The site on this 6-pyruvoyl tetrahydropterin synthase, from Candidatus Marsarchaeota group 2, posed a problem of mixed chemistry. Along a helix and its neighbouring strands, hydrophobic side chains lay among arginines, so a binder had to cover nonpolar surface while accommodating the charges beside it.

Target sequence: MLDMDDFSVRVSGSELRFSAAHFIYNPFFKEPLHGHNYEVEVEVRGNLGDDGFVVNFLDLKEVVKRVICELDHRVMLPTGNPLLRVTGDPSVERGIRIVCSGGEEYFFPSRDVVLLPVKDTSAEELARYFALRIWTILRERRVNVEGVLTRVYETAHYSAVFKMGASSGRP

Starting minibinder, 66 residues: NPHLELELEFLIDMLGAYSQNLTRHLDEKAMSGKPSPEIDALIKKDKKNVADTIGAIIRLTKEMAQ

Folding the sequences together gives this model.
Amino acid sequence: MLDMDDFSVRVSGSELRFSAAHFIYNPFFKEPLHGHNYEVEVEVRGNLGDDGFVVNFLDLKEVVKRVICELDHRVMLPTGNPLLRVTGDPSVERGIRIVCSGGEEYFFPSRDVVLLPVKDTSAEELARYFALRIWTILRERRVNVEGVLTRVYETAHYSAVFKMGASSGRP
Amino acid sequence: NPHLELELEFLIDMLGAYSQNLTRHLDEKAMSGKPSPEIDALIKKDKKNVADTIGAIIRLTKEMAQ
Repeated sequence: MLDMDDFSVRVSGSELRFSAAHFIYNPFFKEPLHGHNYEVEVEVRGNLGDDGFVVNFLDLKEVVKRVICELDHRVMLPTGNPLLRVTGDPSVERGIRIVCSGGEEYFFPSRDVVLLPVKDTSAEELARYFALRIWTILRERRVNVEGVLTRVYETAHYSAVFKMGASSGRP
Repeated sequence: NPHLELELEFLIDMLGAYSQNLTRHLDEKAMSGKPSPEIDALIKKDKKNVADTIGAIIRLTKEMAQ
């Protein structure tokens, strides 16, 4: 009975990569500014539409690329981090200033920065961010999505996974 | 729908981030005092992001009320 069964589609590969910089600043762990070449895998679970797809592979890939484009070649800054104060600095052309609770400071051009509603820019929180962004976009496009699983690689060997949605079975 | 609340919280957080960006760019324009097509383009983008996010929140809250 197909109305209770979910199908999955997955996109991955070199087209779903982006380069970004970040730092970690929380009470337990601090990493200075550095960058990664991230790669994202996305799996979407749902019911077949009238066209025989949960979501077309090219459409899903386009959605993931849309989110990737927002982060690519940016410094990712976590707006949910209470240890960071983020302000503008008009004396530095189009600048953004970050003051850490320990007194450390960063300055970047505004256009080089992306603000993310996360507490830390860890691979785990990025995976969650991607899942929620993709979930939101797919629902706006009226895709009957039941679940999203994302995997974010910081290197070829290290990744974090976030999974959201209903378990297989009746809602 | 068990994930509608998670989606709403996320959209509210996104609205917060986009609003911070808009406020920062409006302040920069006001303090600069000279024309800047780059600042104007950023403000236009911020306004669109805020509007789209508000629209998404409105649609979601209507769905949750059903």

Nothing here was measured; every structure and outcome was a prediction.

The binder's first helix made most of the contacts, while its second added salt bridges. Each variant was compared with the template, the best design up to that point, beginning with the starting sequence.

## Variant 1: F10->I

F10->I gave a large predicted loss. The binder's phenylalanine had rested against Y129, L132 and R133 on the target helix, and with isoleucine no reliable complex was modelled. A shorter, β-branched side chain probably could not cover the same surface as the flat ring.

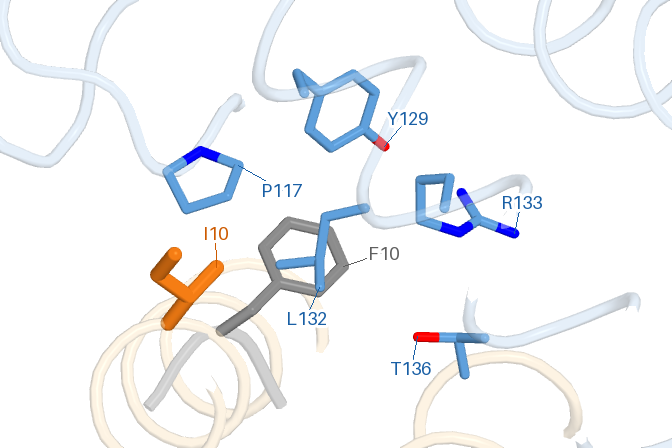
F10->I, with the old side chain in gray, the new one in orange and target residues P117, Y129, L132, R133 and T136 in blue. In every panel, a dashed line is a polar contact in that particular model; the text counts only contacts that most of the models share.

## Variant 2: E7->D

The predicted effect of E7->D was negative. The binder's glutamate had lain against the target's W135 and R139, hydrogen bonding to the first and forming a salt bridge with the second. Aspartate kept the charge but left the binder's placement uncertain, suggesting that the reach of one more methylene mattered.

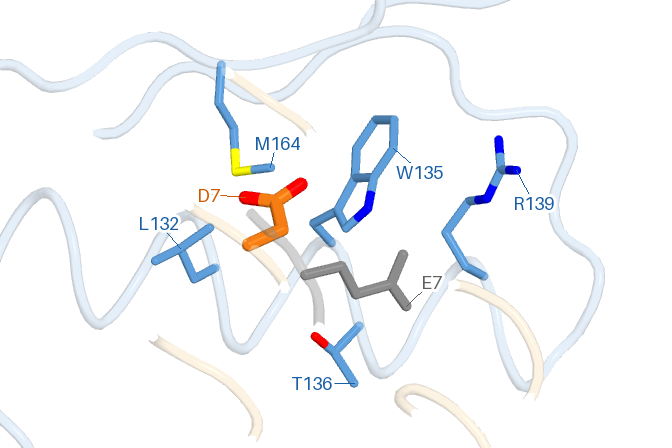
E7->D beside target residues W135, T136 and R139.

## Variant 3: M31->Q/L60->S

M31->Q/L60->S left the prediction essentially unchanged, and the template was kept. The binder's M31 and L60 had only grazed the target's P90 and R139, respectively. The glutamine now met the target's E93, while the serine made no lasting contact. Elsewhere, binder L6 reached target M164 and binder A56 reached target E140, without net benefit. Both mutated positions appeared peripheral.

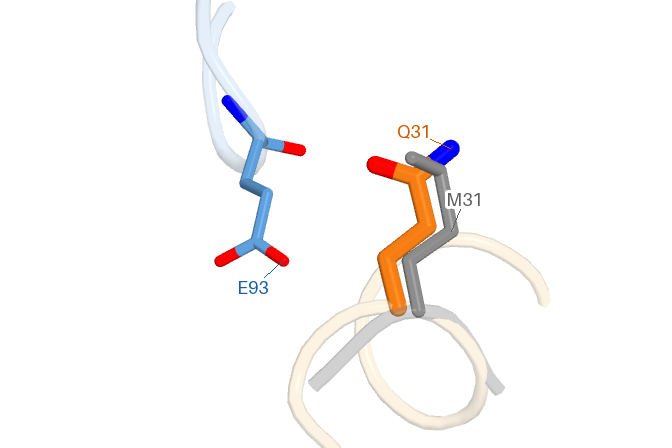
M31->Q near target E93, with the old binder laid onto the new pose.

## Variant 4: M14->Y

M14->Y brought a large predicted loss. The binder's methionine had fitted against the target's P117, Y129 and R133, where a flexible chain could follow an uneven surface. The rigid tyrosine ring may have been too bulky there, although no dependable pose emerged to show a clash.

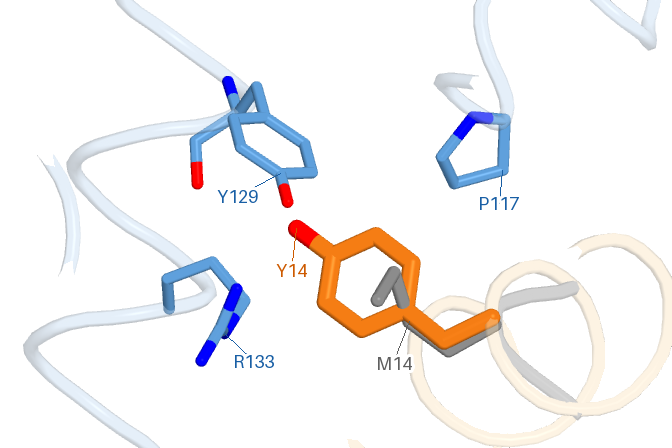
M14->Y laid onto the earlier design's pose, with target residues P117, Y129 and R133.

## Variant 5: F10->I/L42->A

For F10->I/L42->A, the predicted effect was strongly negative. L42, on the binder's second helix, had no consistent contact with the target, whereas the other mutation again took the ring away from the target helix. The binding mode became uncertain. Since F10->I alone had been very damaging, the alanine's contribution could not be judged.

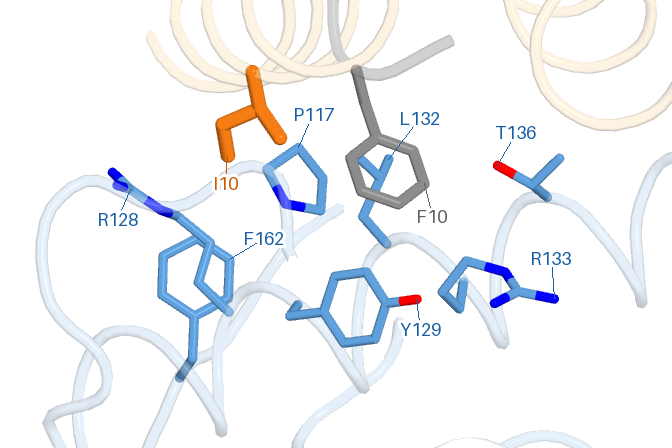
F10->I among target residues including Y129, L132, R133 and F162.

## Variant 6: F10->W/E38->H

Combining F10->W/E38->H produced a large predicted loss. Tryptophan offered a larger ring to the target's Y129, L132 and R133, while histidine replaced a second-helix carboxylate that had paired with the target's R111. No convincing complex formed in the model. Crowding, loss of the salt bridge or both could have been responsible.

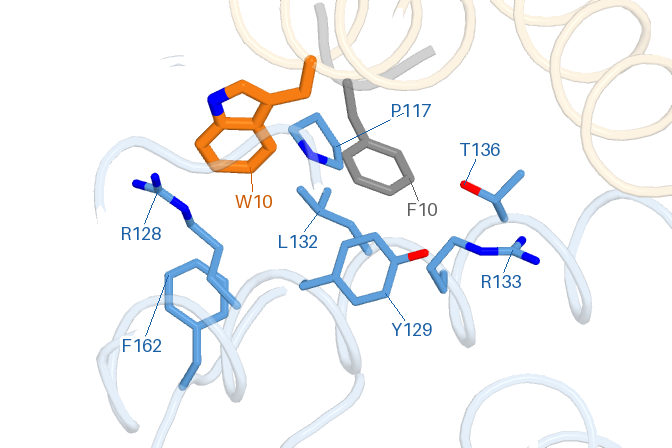
F10->W with target residues including R128, Y129, L132 and R133.

## Variant 7: E7->R/F10->N

E7->R/F10->N had a strongly negative predicted effect. Arginine put a positive charge where the binder had paired with the target's R139, and asparagine put a small polar amide where a ring had covered the target's L132. Either could plausibly explain why the binder no longer settled into a clear position.

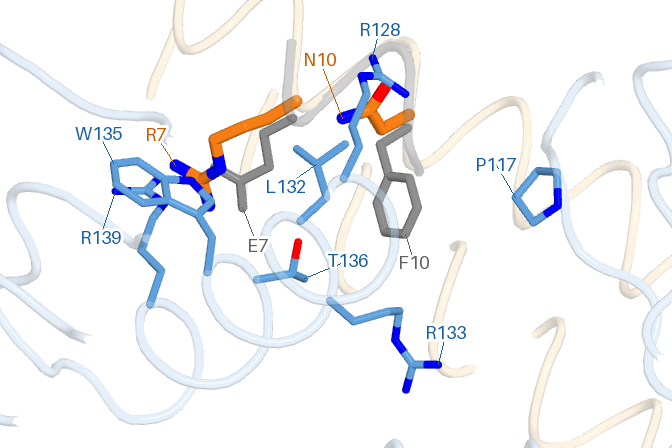
E7->R/F10->N laid onto the earlier design's pose, near target residues L132, R133, W135 and R139.

## Variant 8: E7->W/F10->H

With E7->W/F10->H, the predicted loss was large. Tryptophan could not replace the salt bridge to the target's R139. Histidine, though aromatic, was smaller and more polar than phenylalanine, and presumably a poorer partner for the target's Y129 and L132. The pose was unreliable, and the two effects could not be separated.

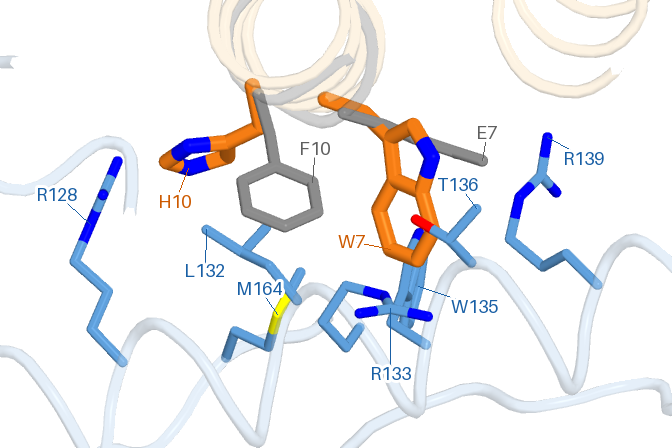
E7->W/F10->H superposed on the earlier design's pose, with target residues L132, R133, W135 and R139.

## Variant 9: L6->Y/D13->E

L6->Y/D13->E came out as a predicted loss. In the template, binder L6 had leaned on target L132, and binder D13 on target P117. Both replacements were larger and may have disturbed the seating of the first helix, but the modelled complex was too uncertain to implicate either.

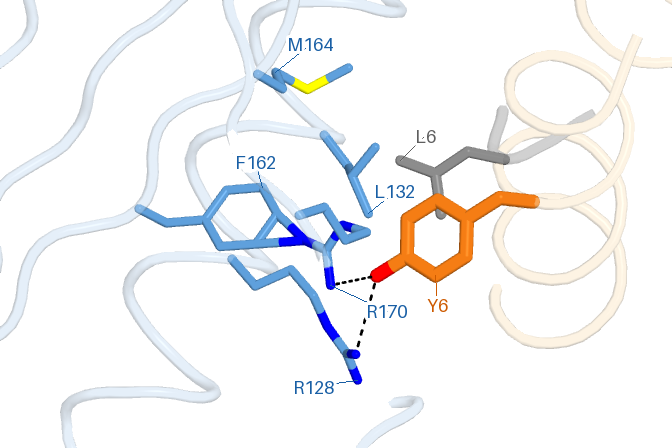
L6->Y near target residues R128, L132, F162 and M164.

## Variant 10: F10->V

The predicted effect of F10->V was strongly negative. Valine offered even less surface than isoleucine to the target's Y129, L132 and R133, and likewise gave no well-defined complex. Hydrophobic character alone did not seem sufficient here.

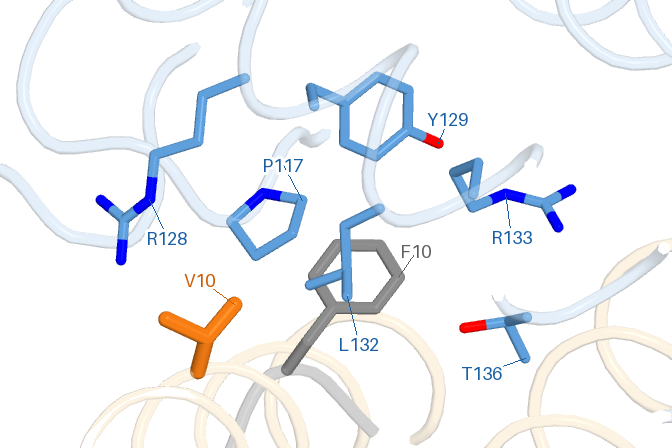
F10->V facing target residues Y129, L132, R133 and T136.

## Variant 11: F10->L/E63->Q

F10->L/E63->Q led to a large predicted loss. Leucine, generally better suited to a helix than valine or isoleucine, still lacked the ring that had lain on the target helix. Glutamine, however, also removed the charge that had linked the binder's second helix to the target's R139. The binder could not be placed reliably, and neither mutation could be blamed alone.

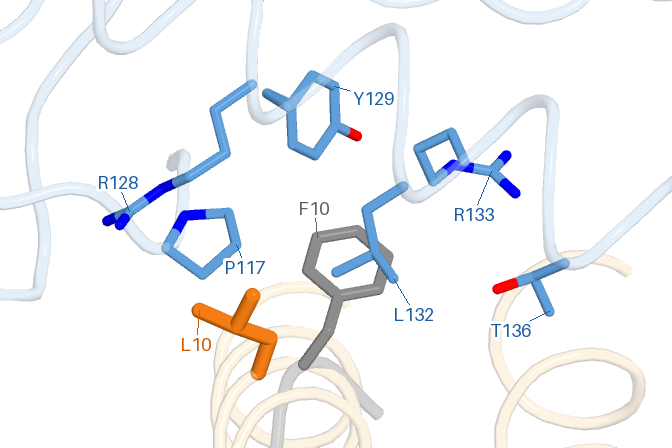
F10->L alongside target residues P117, Y129, L132 and R133.

## Variant 12: L6->E

L6->E was neutral in the prediction and was not carried forward. The glutamate preserved leucine's contact with the target's L132 and added a salt bridge to the target's R128. Binder A17 also met target L115, and binder A56 met target E140. The new ion pair may only have repaid the cost of partly burying a carboxylate.

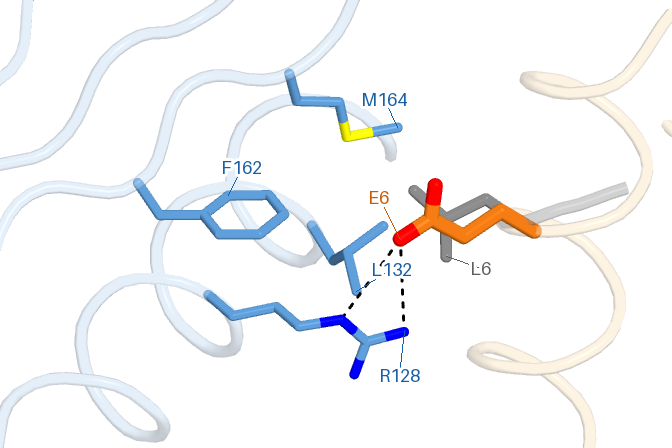
L6->E with target residues R128, L132, F162 and M164.

## Variant 13: E7->D/L60->I

For E7->D/L60->I, the result was a predicted loss. The acid that had reached the target's W135 and R139 was shortened again, and the pose was again doubtful. The binder's L60 had only brushed that arginine, and isoleucine brought no evident rescue compared with E7->D alone.

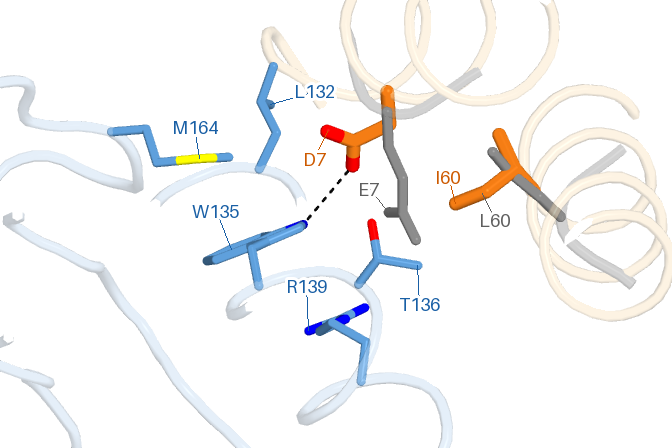
E7->D/L60->I with target residues including W135, T136 and R139.

## Variant 14: E7->K

E7->K caused a large predicted loss. Lysine could neither accept a hydrogen bond from the target's W135 nor pair with the target's R139, which it would probably repel. No trustworthy pose remained. Reversing the charge cost more than shortening the side chain had, suggesting that both charge and length counted.

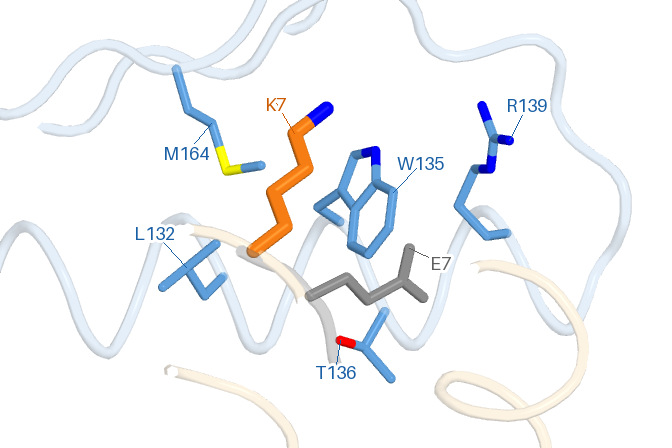
E7->K next to target residues L132, W135 and R139.

## Variant 15: L6->E/M14->E

The predicted effect of L6->E/M14->E was negative. Because L6->E had been neutral alone, M14->E was the likelier cause. The binding geometry was unresolved, but a carboxylate would presumably be costly to strip of water where methionine had lain against the target's P117 and Y129, even with the target's R133 nearby.

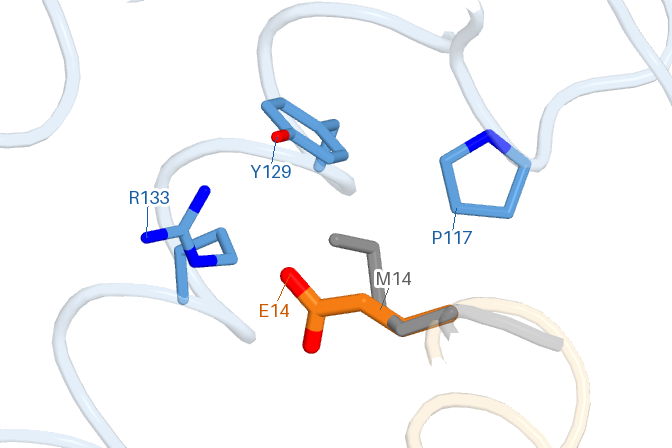
M14->E beside target residues P117, Y129 and R133.

## Variant 16: L11->F/E38->R

L11->F/E38->R registered a large predicted loss. The binder's L11 had made only glancing contact with the target's T136, and phenylalanine added bulk there. Arginine replaced the acidic partner of the target's R111 with a like charge. Crowding and repulsion were both plausible, with no secure pose to distinguish them.

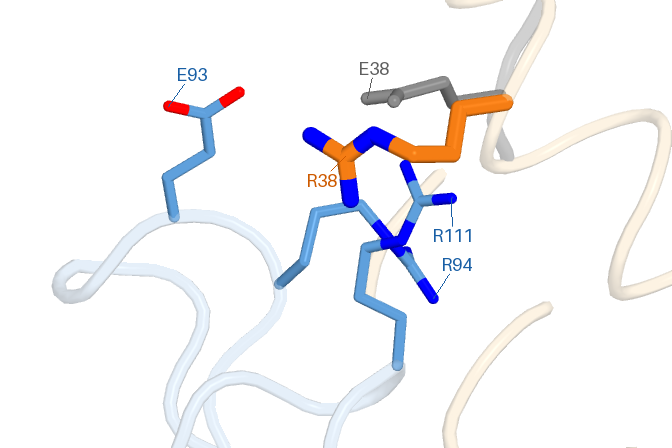
E38->R laid onto the earlier design's pose, with target residues E93, R94 and R111.

## Variant 17: N21->S

N21->S gave a large predicted gain, and this variant became the template. Asparagine had pressed against L115 on a target strand, which serine only skimmed. Binder L6 gained contact with target M164 and binder A17 with target P117, while binder R24 lost its hydrogen bond to target S110. A smaller residue may have let the first helix seat better, though these modest changes did not fully explain the size of the gain.

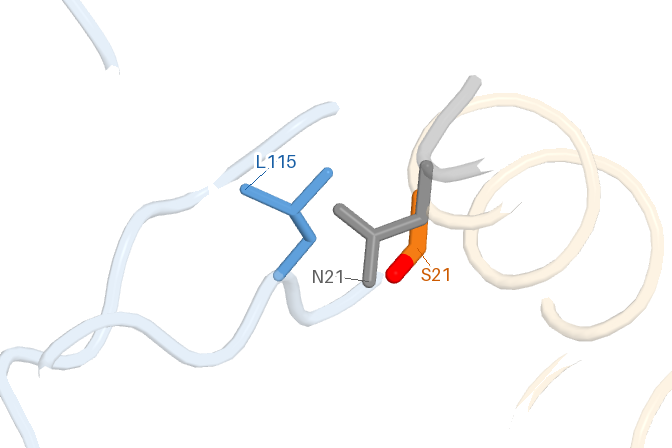
N21->S beside target residue L115.

## Variant 18: R24->L/E28->I

Added to the template carrying S21, R24->L/E28->I had a positive predicted effect, and both mutations were kept. Leucine retained the contacts that arginine had made in that template with the target's V86, T87 and I96. Isoleucine gave up glutamate's hydrogen bond to the target's S110, stayed against target R94 and reached target G88. A close approach between like charges, binder K45 and target R74, also disappeared. Nonpolar side chains probably suited this strand surface better, but neither mutation was tested alone.

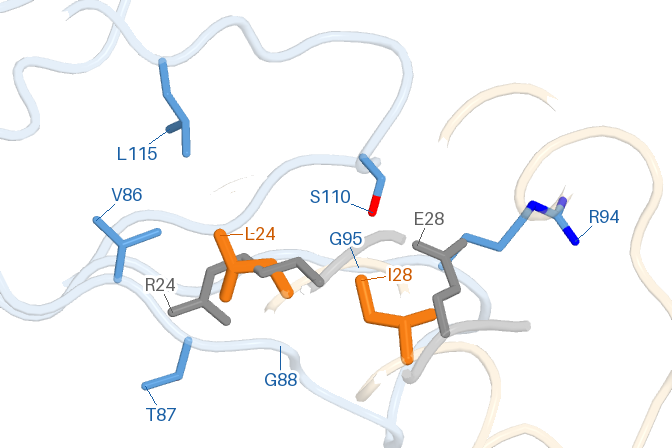
R24->L/E28->I with target residues including V86, T87, G88, R94 and S110.

## The resulting design

The best design overall carried N21->S/R24->L/E28->I. It showed a large predicted gain over the start, and its interface was modelled with confidence.

Final sequence: NPHLELELEFLIDMLGAYSQSLTLHLDIKAMSGKPSPEIDALIKKDKKNVADTIGAIIRLTKEMAQ

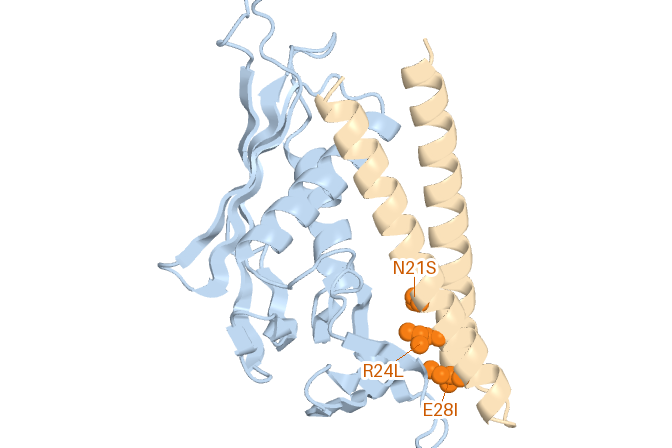
The whole final complex, with the target in pale blue, the binder in pale orange and the side chains that differ from the start as orange spheres.

## What the target wanted from a binder

Against the target helix, the predictions favored keeping the binder's E7, F10 and M14. Position 7 called for an acid long enough to reach the target's W135 and R139, and position 10 for a phenyl ring across the target's Y129, L132 and R133. Position 14 was best served by flexible, nonpolar methionine. Binder position 6 accepted either leucine or glutamate, and positions 31 and 60 tolerated the polar pair tried.

Toward the target's strands, the predictions favored a small residue at binder position 21, opposite target L115, and aliphatic residues at positions 24 and 28 together. The binder's E38 and E63 remained paired with target arginines, although their individual worth was never isolated. The changes to avoid, as modelled, were any of the tested replacements for the binder's F10, a shorter acid or a positive charge at position 7, and a bulky ring or probably a carboxylate at position 14.